# Fitting a nanobody to a site built from helices and a strand edge

How can one binder satisfy greasy side chains, charged groups and an exposed stretch of backbone at once? That is the problem posed by this site on a halobacterial output domain-containing protein from Natrialbaceae.

Target sequence: MDDDRATTDDEIERLRSRPPGHDSDDPYEDVTLETLPDWWAQAVRLFENHNLRPFRPSRFADGELTHEVVDRLERDFDVTIRIAGVDVRYGDDWTVFVDDELVASIPRRRSRDGHTVFERSSAEFESIIRSGVGDQ

Starting nanobody: QVQLAETGGGLVQPGGARTLSCAASESLRGADYRGWYRQAPGKPRELVAEISLGGSAKYGDSLKGRFTISRDNAANTVNLQMNNLAPEDTALYYCNAILIVLKLSFVYWGQGTQVTVSS

This is the structural model for those sequences.
């Protein structure tokens, strides 16, 4: 009988019992989610609710947050930008779409802490988007 | 574990109809987009239909209004109703799901179900 343990706590313990690897600790174990920015807390909750590996924000090679750069460029160019993991596996390149048109493929890596880092600077990414908009 | 499972494939007579169904694991409930693609031998994979979480649908150019996509969010399924089938529609039909988190699109594919329209 495990009535003294919350269901959420049981699932967290299962995640912690996994063998060490690219994700040895839960980065949010000691964090109150309400202290994070809303976009971050929402993404963490989304991943937890779907039993996915812990969410970690993605960045460009210069450290800029991917979603903030994409938001700015969507506004600046009045387009929709998608960066898609078409075959969601480690080491795969991700595909960039502008208004549903494929414009580029960009490599990504995982940092030691499990973050996704796209191997392009935010300036290089902007150049890719600008070129894609011009071809339409 | 993330999974998509297509059902409803098989042999169909010209002019016939068929409904394909795609079930998704709970990890994909509420996915932003669900869709169907097809690939005939020697051809690239092409869009058949895509439907947003809110029910807005988009179709491939060559379908001439013969196909309808629908989404049942409660059942976590997506269906493709195919009418007036012709031999040109013979292909391996794949479903997909797209989960968008902070401007990144995570795309998941099923293994596909064969639809064969006999002559």
């Amino acid at each position: 009988m495990d009535d003294d343990r919350a269901t959420t706590d049981d699932e967290i313990e299962r995640l912690r019992s996994r063998p060490p690897g690219h994700d040895s600790d839960d980065p949010y174990e000691d964090v109150t989610l309400e202290t994070l920015p809303d976009w971050w807390a929402q993404a963490v909750r989304l991943f937890e609710n779907h039993n996915l590996r812990p969410f970690r924000p993605s960045r460009f090679a210069d450290g800029e947050l991917t979603h903030e750069v994409v938001d700015r460029l969507e506004r600046d160019f009045d387009v929709t930008i998608r960066i898609a993991g078409v075959d969601v596996r480690y080491g795969d390149d991700w595909t960039v779409f502008v208004d549903d048109e494929l414009v580029a493929s960009i490599p990504r890596r995982r940092s030691r802490d499990g973050h996704t880092v796209f191997e392009r600077s935010s300036a290089e990414f902007e150049s890719i988007i600008r070129s894609g908009v011009g071809d339409q | 574990q993330v999974q998509l499972a297509e059902t409803g494939g098989g042999l169909v007579q010209p002019g016939g109809a068929r409904t394909l169904s795609c079930a998704a694991s709970e990890s994909l409930r509420g996915a932003d987009y669900r869709g169907w693609y097809r690939q005939a031998p020697g051809k690239p994979r092409e869009l058949v239909a895509e439907i947003s979480l809110g029910g807005s649908a988009k179709y491939g150019d060559s379908l001439k209004g013969r196909f309808t996509i629908s989404r049942d969010n409660a059942a976590n399924t997506v269906n493709l109703q195919m009418n007036n089938l012709a031999p040109e529609d013979t292909a391996l039909y794949y479903c997909n799901a797209i989960l968008i988190v902070l401007k990144l699109s995570f795309v998941y594919w099923g293994q596909g179900t064969q639809v064969t329209v006999s002559s």

Residues are numbered sequentially along each chain, without an antibody scheme. All structures and effects here are computed, and none is confirmed by experiment.

At the start, the binder's CDR3 loop lays V101, L102, L104 and F106 against largely hydrophobic target residues. Its K103 forms salt bridges with target D71 and E74, while its S105 and V107 pair backbones with the target strand at I83 and G85. The CDR1 loop reaches target H50. Each round mutates the working design, meaning the best so far.

## Round 1: F106Y

Q: If we swap in F106Y, does the binder hold the target any differently?

A: Yes, it is predicted to hold on better, and F106Y joins the working design. Both rings at this CDR3 position rest on target V88 and W94. Tyrosine adds a hydroxyl, but the unchanged contacts do not explain the gain.

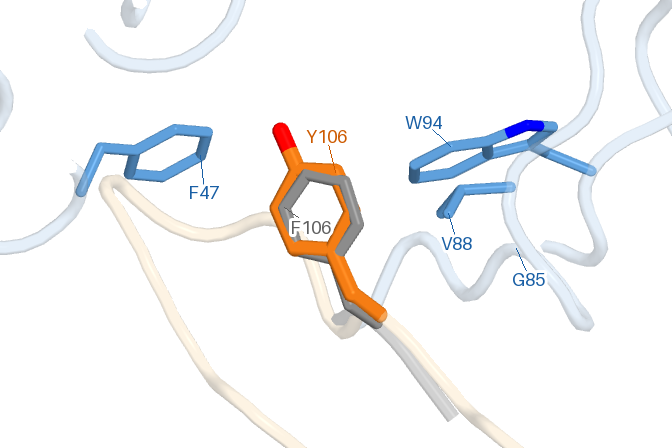
F106Y beside target F47, V88 and W94, with the old side chain gray, the new one orange and target residues blue. Each close-up shows one of several predicted models, with close polar atoms joined by dashes; the discussion ignores those that don't recur across predictions.

## Round 2: L104I

Q: Suppose we introduce L104I. What happens to binding?

A: Predicted binding decreases, so leucine stays. Either CDR3 side chain meets target I83, W94 and F118. Isoleucine branches closer to the backbone and may fit this hydrophobic cluster less comfortably.

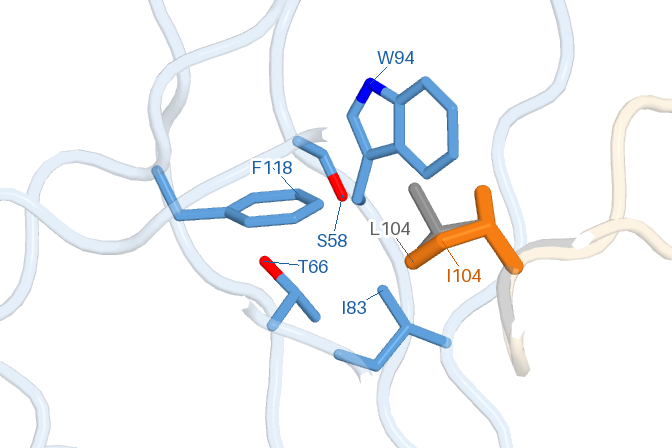
L104I among target I83, W94 and F118.

## Round 3: R29G+L102F

Q: Could R29G+L102F cost the binder some grip?

A: Yes, the modelled grip loosens greatly, and both mutations are dropped. Beforehand, CDR1's R29 grazes target H50, while CDR3's L102 nestles against target W39, A43, F55 and H67. The variant cannot be placed reliably. Phenylalanine might crowd the pocket or glycine slacken CDR1, but we cannot separate them.

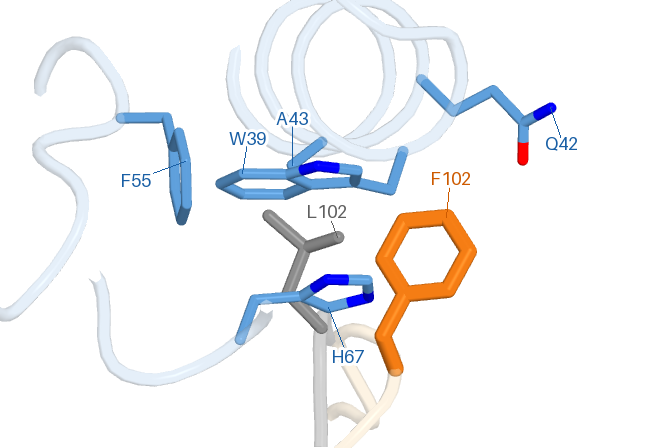
L102F with target W39, A43, F55 and H67.

## Round 4: E26T+Y106E

Q: Does E26T+Y106E disrupt association with the target?

A: Yes, computed association suffers badly, and neither is kept. CDR1's E26 only brushes target H50, whereas binder Y106 lies on target V88 and W94. No trustworthy pose emerges afterward. A carboxylate plausibly suits that greasy surface poorly, though E26T may contribute.

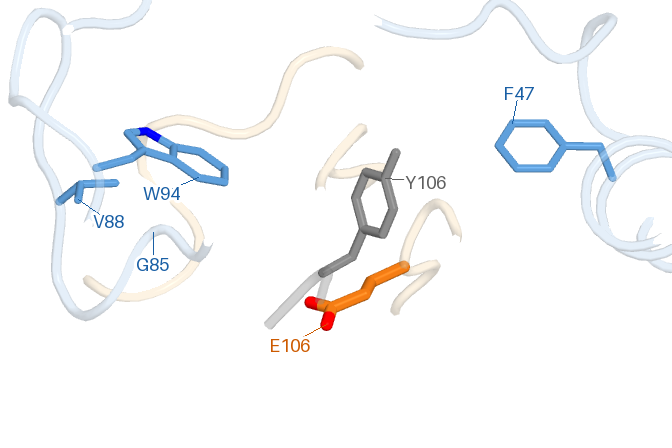
Y106E near target F47, V88 and W94.

## Round 5: L28S+G30P

Q: With L28S+G30P swapped in, does the binder hold on any differently?

A: Yes, its predicted hold improves, and both carry forward. The old CDR1 residues merely skim target H50, as P30 still does. S28, however, hydrogen-bonds to target N49 both backbone to backbone and through a side chain. Binder E26 gains a backbone bond to target N51, and binder S27 rearranges its bonding to reach target N49 as well as H50. Serine may suit this polar helix end while proline stiffens the loop.

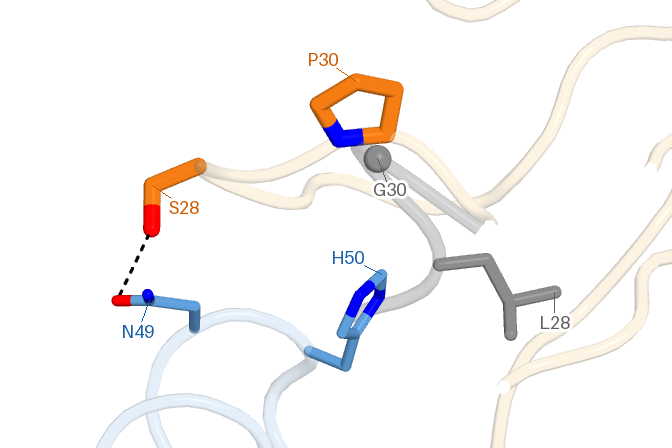
L28S+G30P by target N49 and H50, with the old binder laid onto the new pose.

## Round 6: E26D+S28Q

Q: What happens to binding if we introduce E26D+S28Q?

A: Predicted binding stays about level, and the working design stands. In CDR1, Q28 keeps only the backbone pairing with target N49, D26 loses the bond to target N51, and S27 loses its bond to target N49. The contacts do not reveal why these losses cost so little.

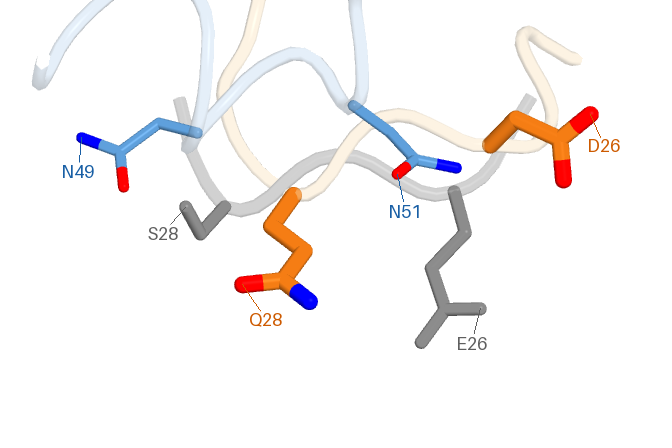
E26D+S28Q beside target N49 and N51.

## Round 7: L99E+Y108W

Q: Could L99E+Y108W cost the binder some of its grip?

A: Yes, the computed grip loosens, so the pair is set aside. In CDR3, position 99 moves from target H50 to L46, and W108 adds target H50 and V88 to its D87 contact. Meanwhile, binder E26 and S27 lose hydrogen bonds, suggesting that the new arrangement unsettles CDR1.

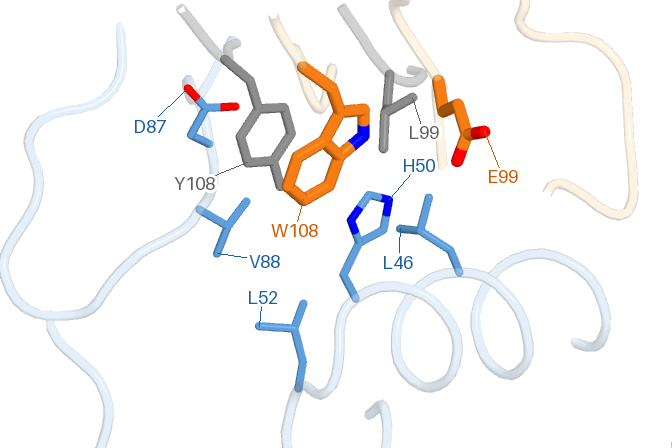
L99E+Y108W with target L46, H50, D87 and V88.

## Round 8: Y106G

Q: Does Y106G disrupt the association?

A: Yes, severely in the prediction, and tyrosine stays. Its ring covers target F47, V88 and W94, whereas glycine scarcely reaches target G85. The binder shifts and CDR1 loses hydrogen bonds. This single mutation suggests that the ring anchors the wider interface.

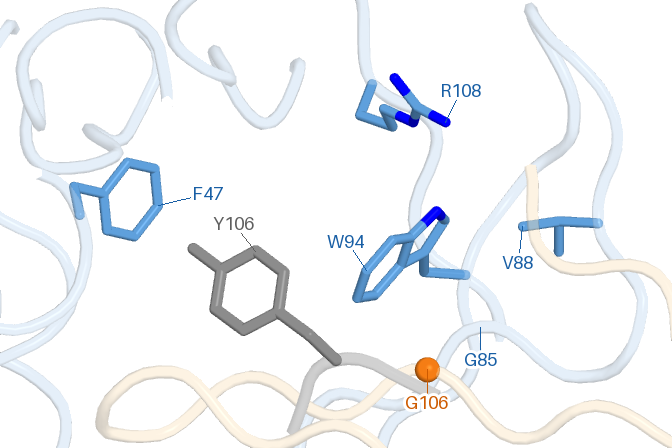
Y106G amid target F47, G85, V88 and W94.

## Round 9: S105D

Q: If we swap in S105D, does the hold change?

A: Not really; the predicted hold is much as before, and the mutation is not adopted in this round. Both CDR3 residues touch target A84 and pair with the backbone of target I83 and G85. Such bonds need no particular side chain, which may explain the tolerance.

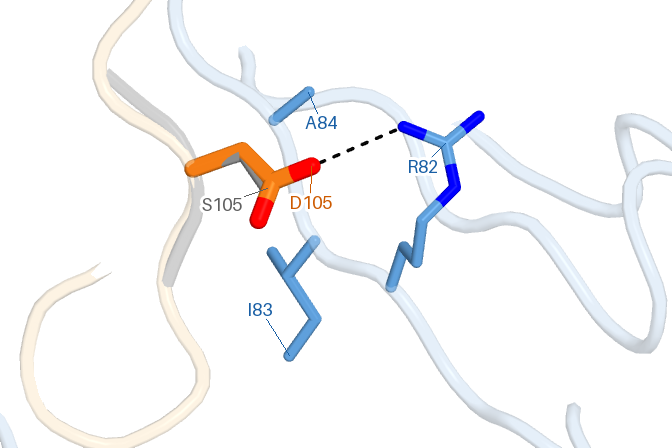
S105D alongside target R82, I83 and A84.

## Round 10: S105D+V107I

Q: Suppose we introduce S105D+V107I. What happens to binding?

A: Predicted binding increases, and both enter the working design. Binder D105 now forms a salt bridge with target R82. Further along CDR3, I107 keeps its backbone bonds to target G85 and D87 and packs against G85 as well as V86. Binder Y108 gains contact with target L52 and a hydrogen bond to D87, while binder Y106 trades target V88 for D87. Since S105D alone is neutral, the gain probably comes from the larger isoleucine or the combination.

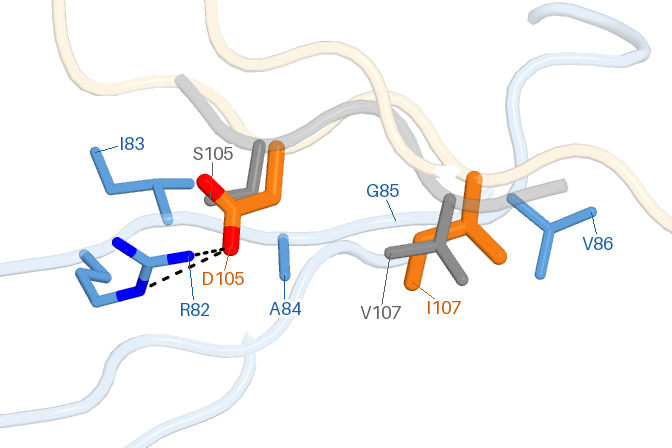
S105D+V107I along target R82 through V86.

## Round 11: S28A

Q: Could S28A cost the binder some grip?

A: Yes, the modelled grip loosens, so serine remains in CDR1. Alanine preserves the packing and backbone pairing with target N49 but loses the additional hydrogen bond. The hydroxyl seems useful here, although round 6 shows that it can be spared in another setting.

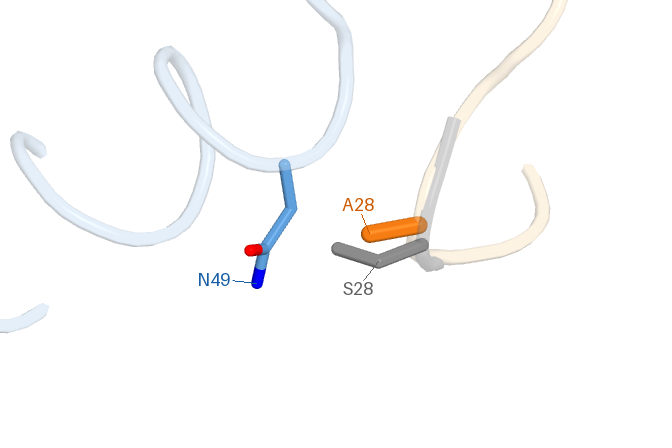
S28A next to target N49.

## Round 12: A57T

Q: Does A57T disrupt association with the target?

A: No, computed association is essentially unaffected, and alanine stays. Neither residue at this CDR2 position makes lasting contact with the target, which likely explains the indifference.

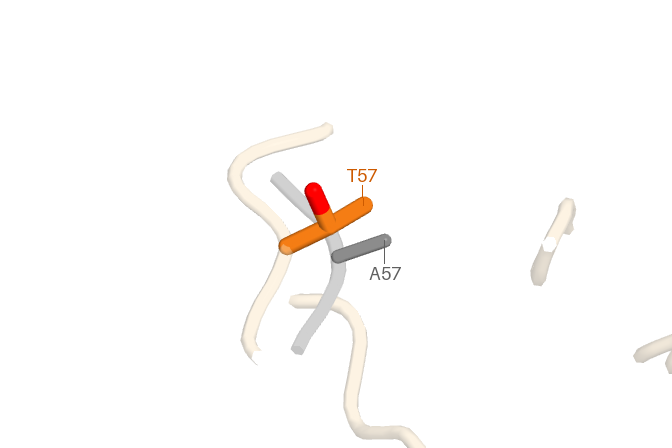
A57T, with no target residue near enough to draw.

## Round 13: E26Q+L99F

Q: Does the E26Q+L99F variant hold the target any differently?

A: Yes, it is predicted to lose much of its hold, and it is discarded. CDR3's L99 rests on target L46 and H50, but F99 finds no stable partner. In CDR1, Q26 loses the backbone bond to target N51, and S27 and R29 lose contacts with target H50. Either mutation could be disturbing this shared patch.

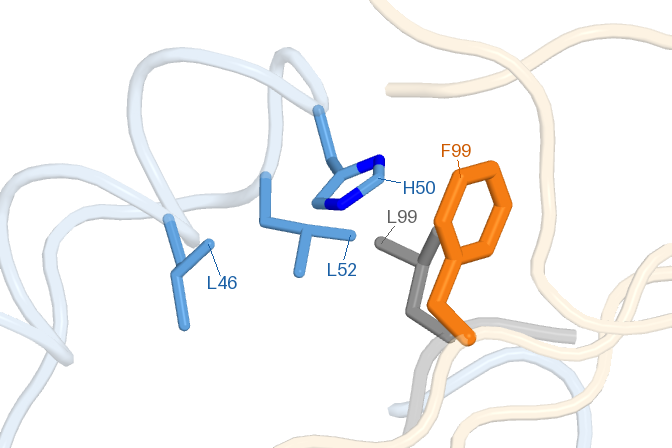
L99F near target L46, H50 and L52.

## Round 14: I100W+Y106H

Q: What happens to binding with I100W+Y106H?

A: Predicted binding decreases, and neither CDR3 mutation is kept. Position 100 stays peripheral, grazing target R82 instead of L46. H106 retains target W94 but gives up F47 and D87, and CDR1's backbone bonds to target N49 and N51 disappear. The smaller, more polar ring may cover this surface poorly, though tryptophan could share the blame.

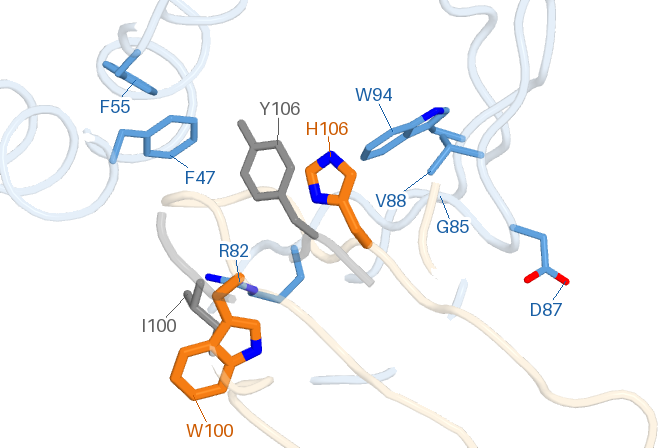
I100W+Y106H with target F47, R82, D87 and W94.

## Round 15: S28A+V101I

Q: Could S28A+V101I cost the binder some grip?

A: No, the predicted grip stays about the same, and the working design is unchanged. Binder A28 again loses a hydrogen bond to target N49. CDR3's I101 keeps target A43, L46 and F47 but leaves F55, while binder L99 picks up target L52. Because S28A alone does harm, isoleucine may compensate, although its own contacts do not show how.

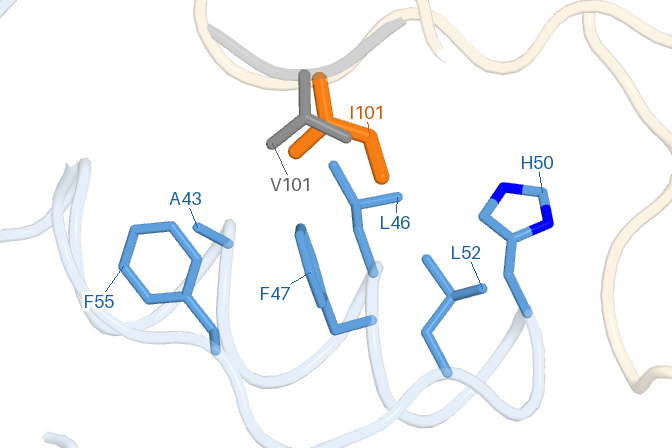
V101I among target A43, L46, F47 and F55.

## What this target wants

The best design carries L28S+G30P+S105D+F106Y+V107I and is predicted to bind far better than the start, with a confidently modelled interface.

Final sequence: QVQLAETGGGLVQPGGARTLSCAASESSRPADYRGWYRQAPGKPRELVAEISLGGSAKYGDSLKGRFTISRDNAANTVNLQMNNLAPEDTALYYCNAILIVLKLDYIYWGQGTQVTVSS

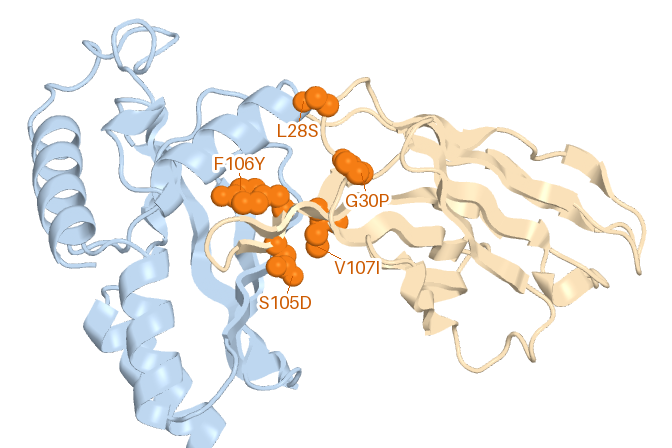
The whole final complex, with the target pale blue, the binder pale orange and side chains that differ from the start as orange spheres.

The predictions favor a CDR3 that combines hydrophobic packing with strand pairing. Tyrosine does best at binder position 106, against target F47 and W94, and leucine beats isoleucine at binder 104. Aliphatic residues at binder 99, 101 and 102 cover the target's helices. Binder D105 and I107, favored together, run along the target strand. Binder K103 bridges to target D71 and E74, though no round tests it.

In CDR1, the predictions favor S28 with P30, placing a small polar side chain by target N49. They disfavor removing the ring at binder 106 or, on its own, the hydroxyl at binder 28. Glutamate or histidine at binder 106, glutamate at 99 and phenylalanine at 99 or 102 also deserve caution, although each appears only alongside another mutation.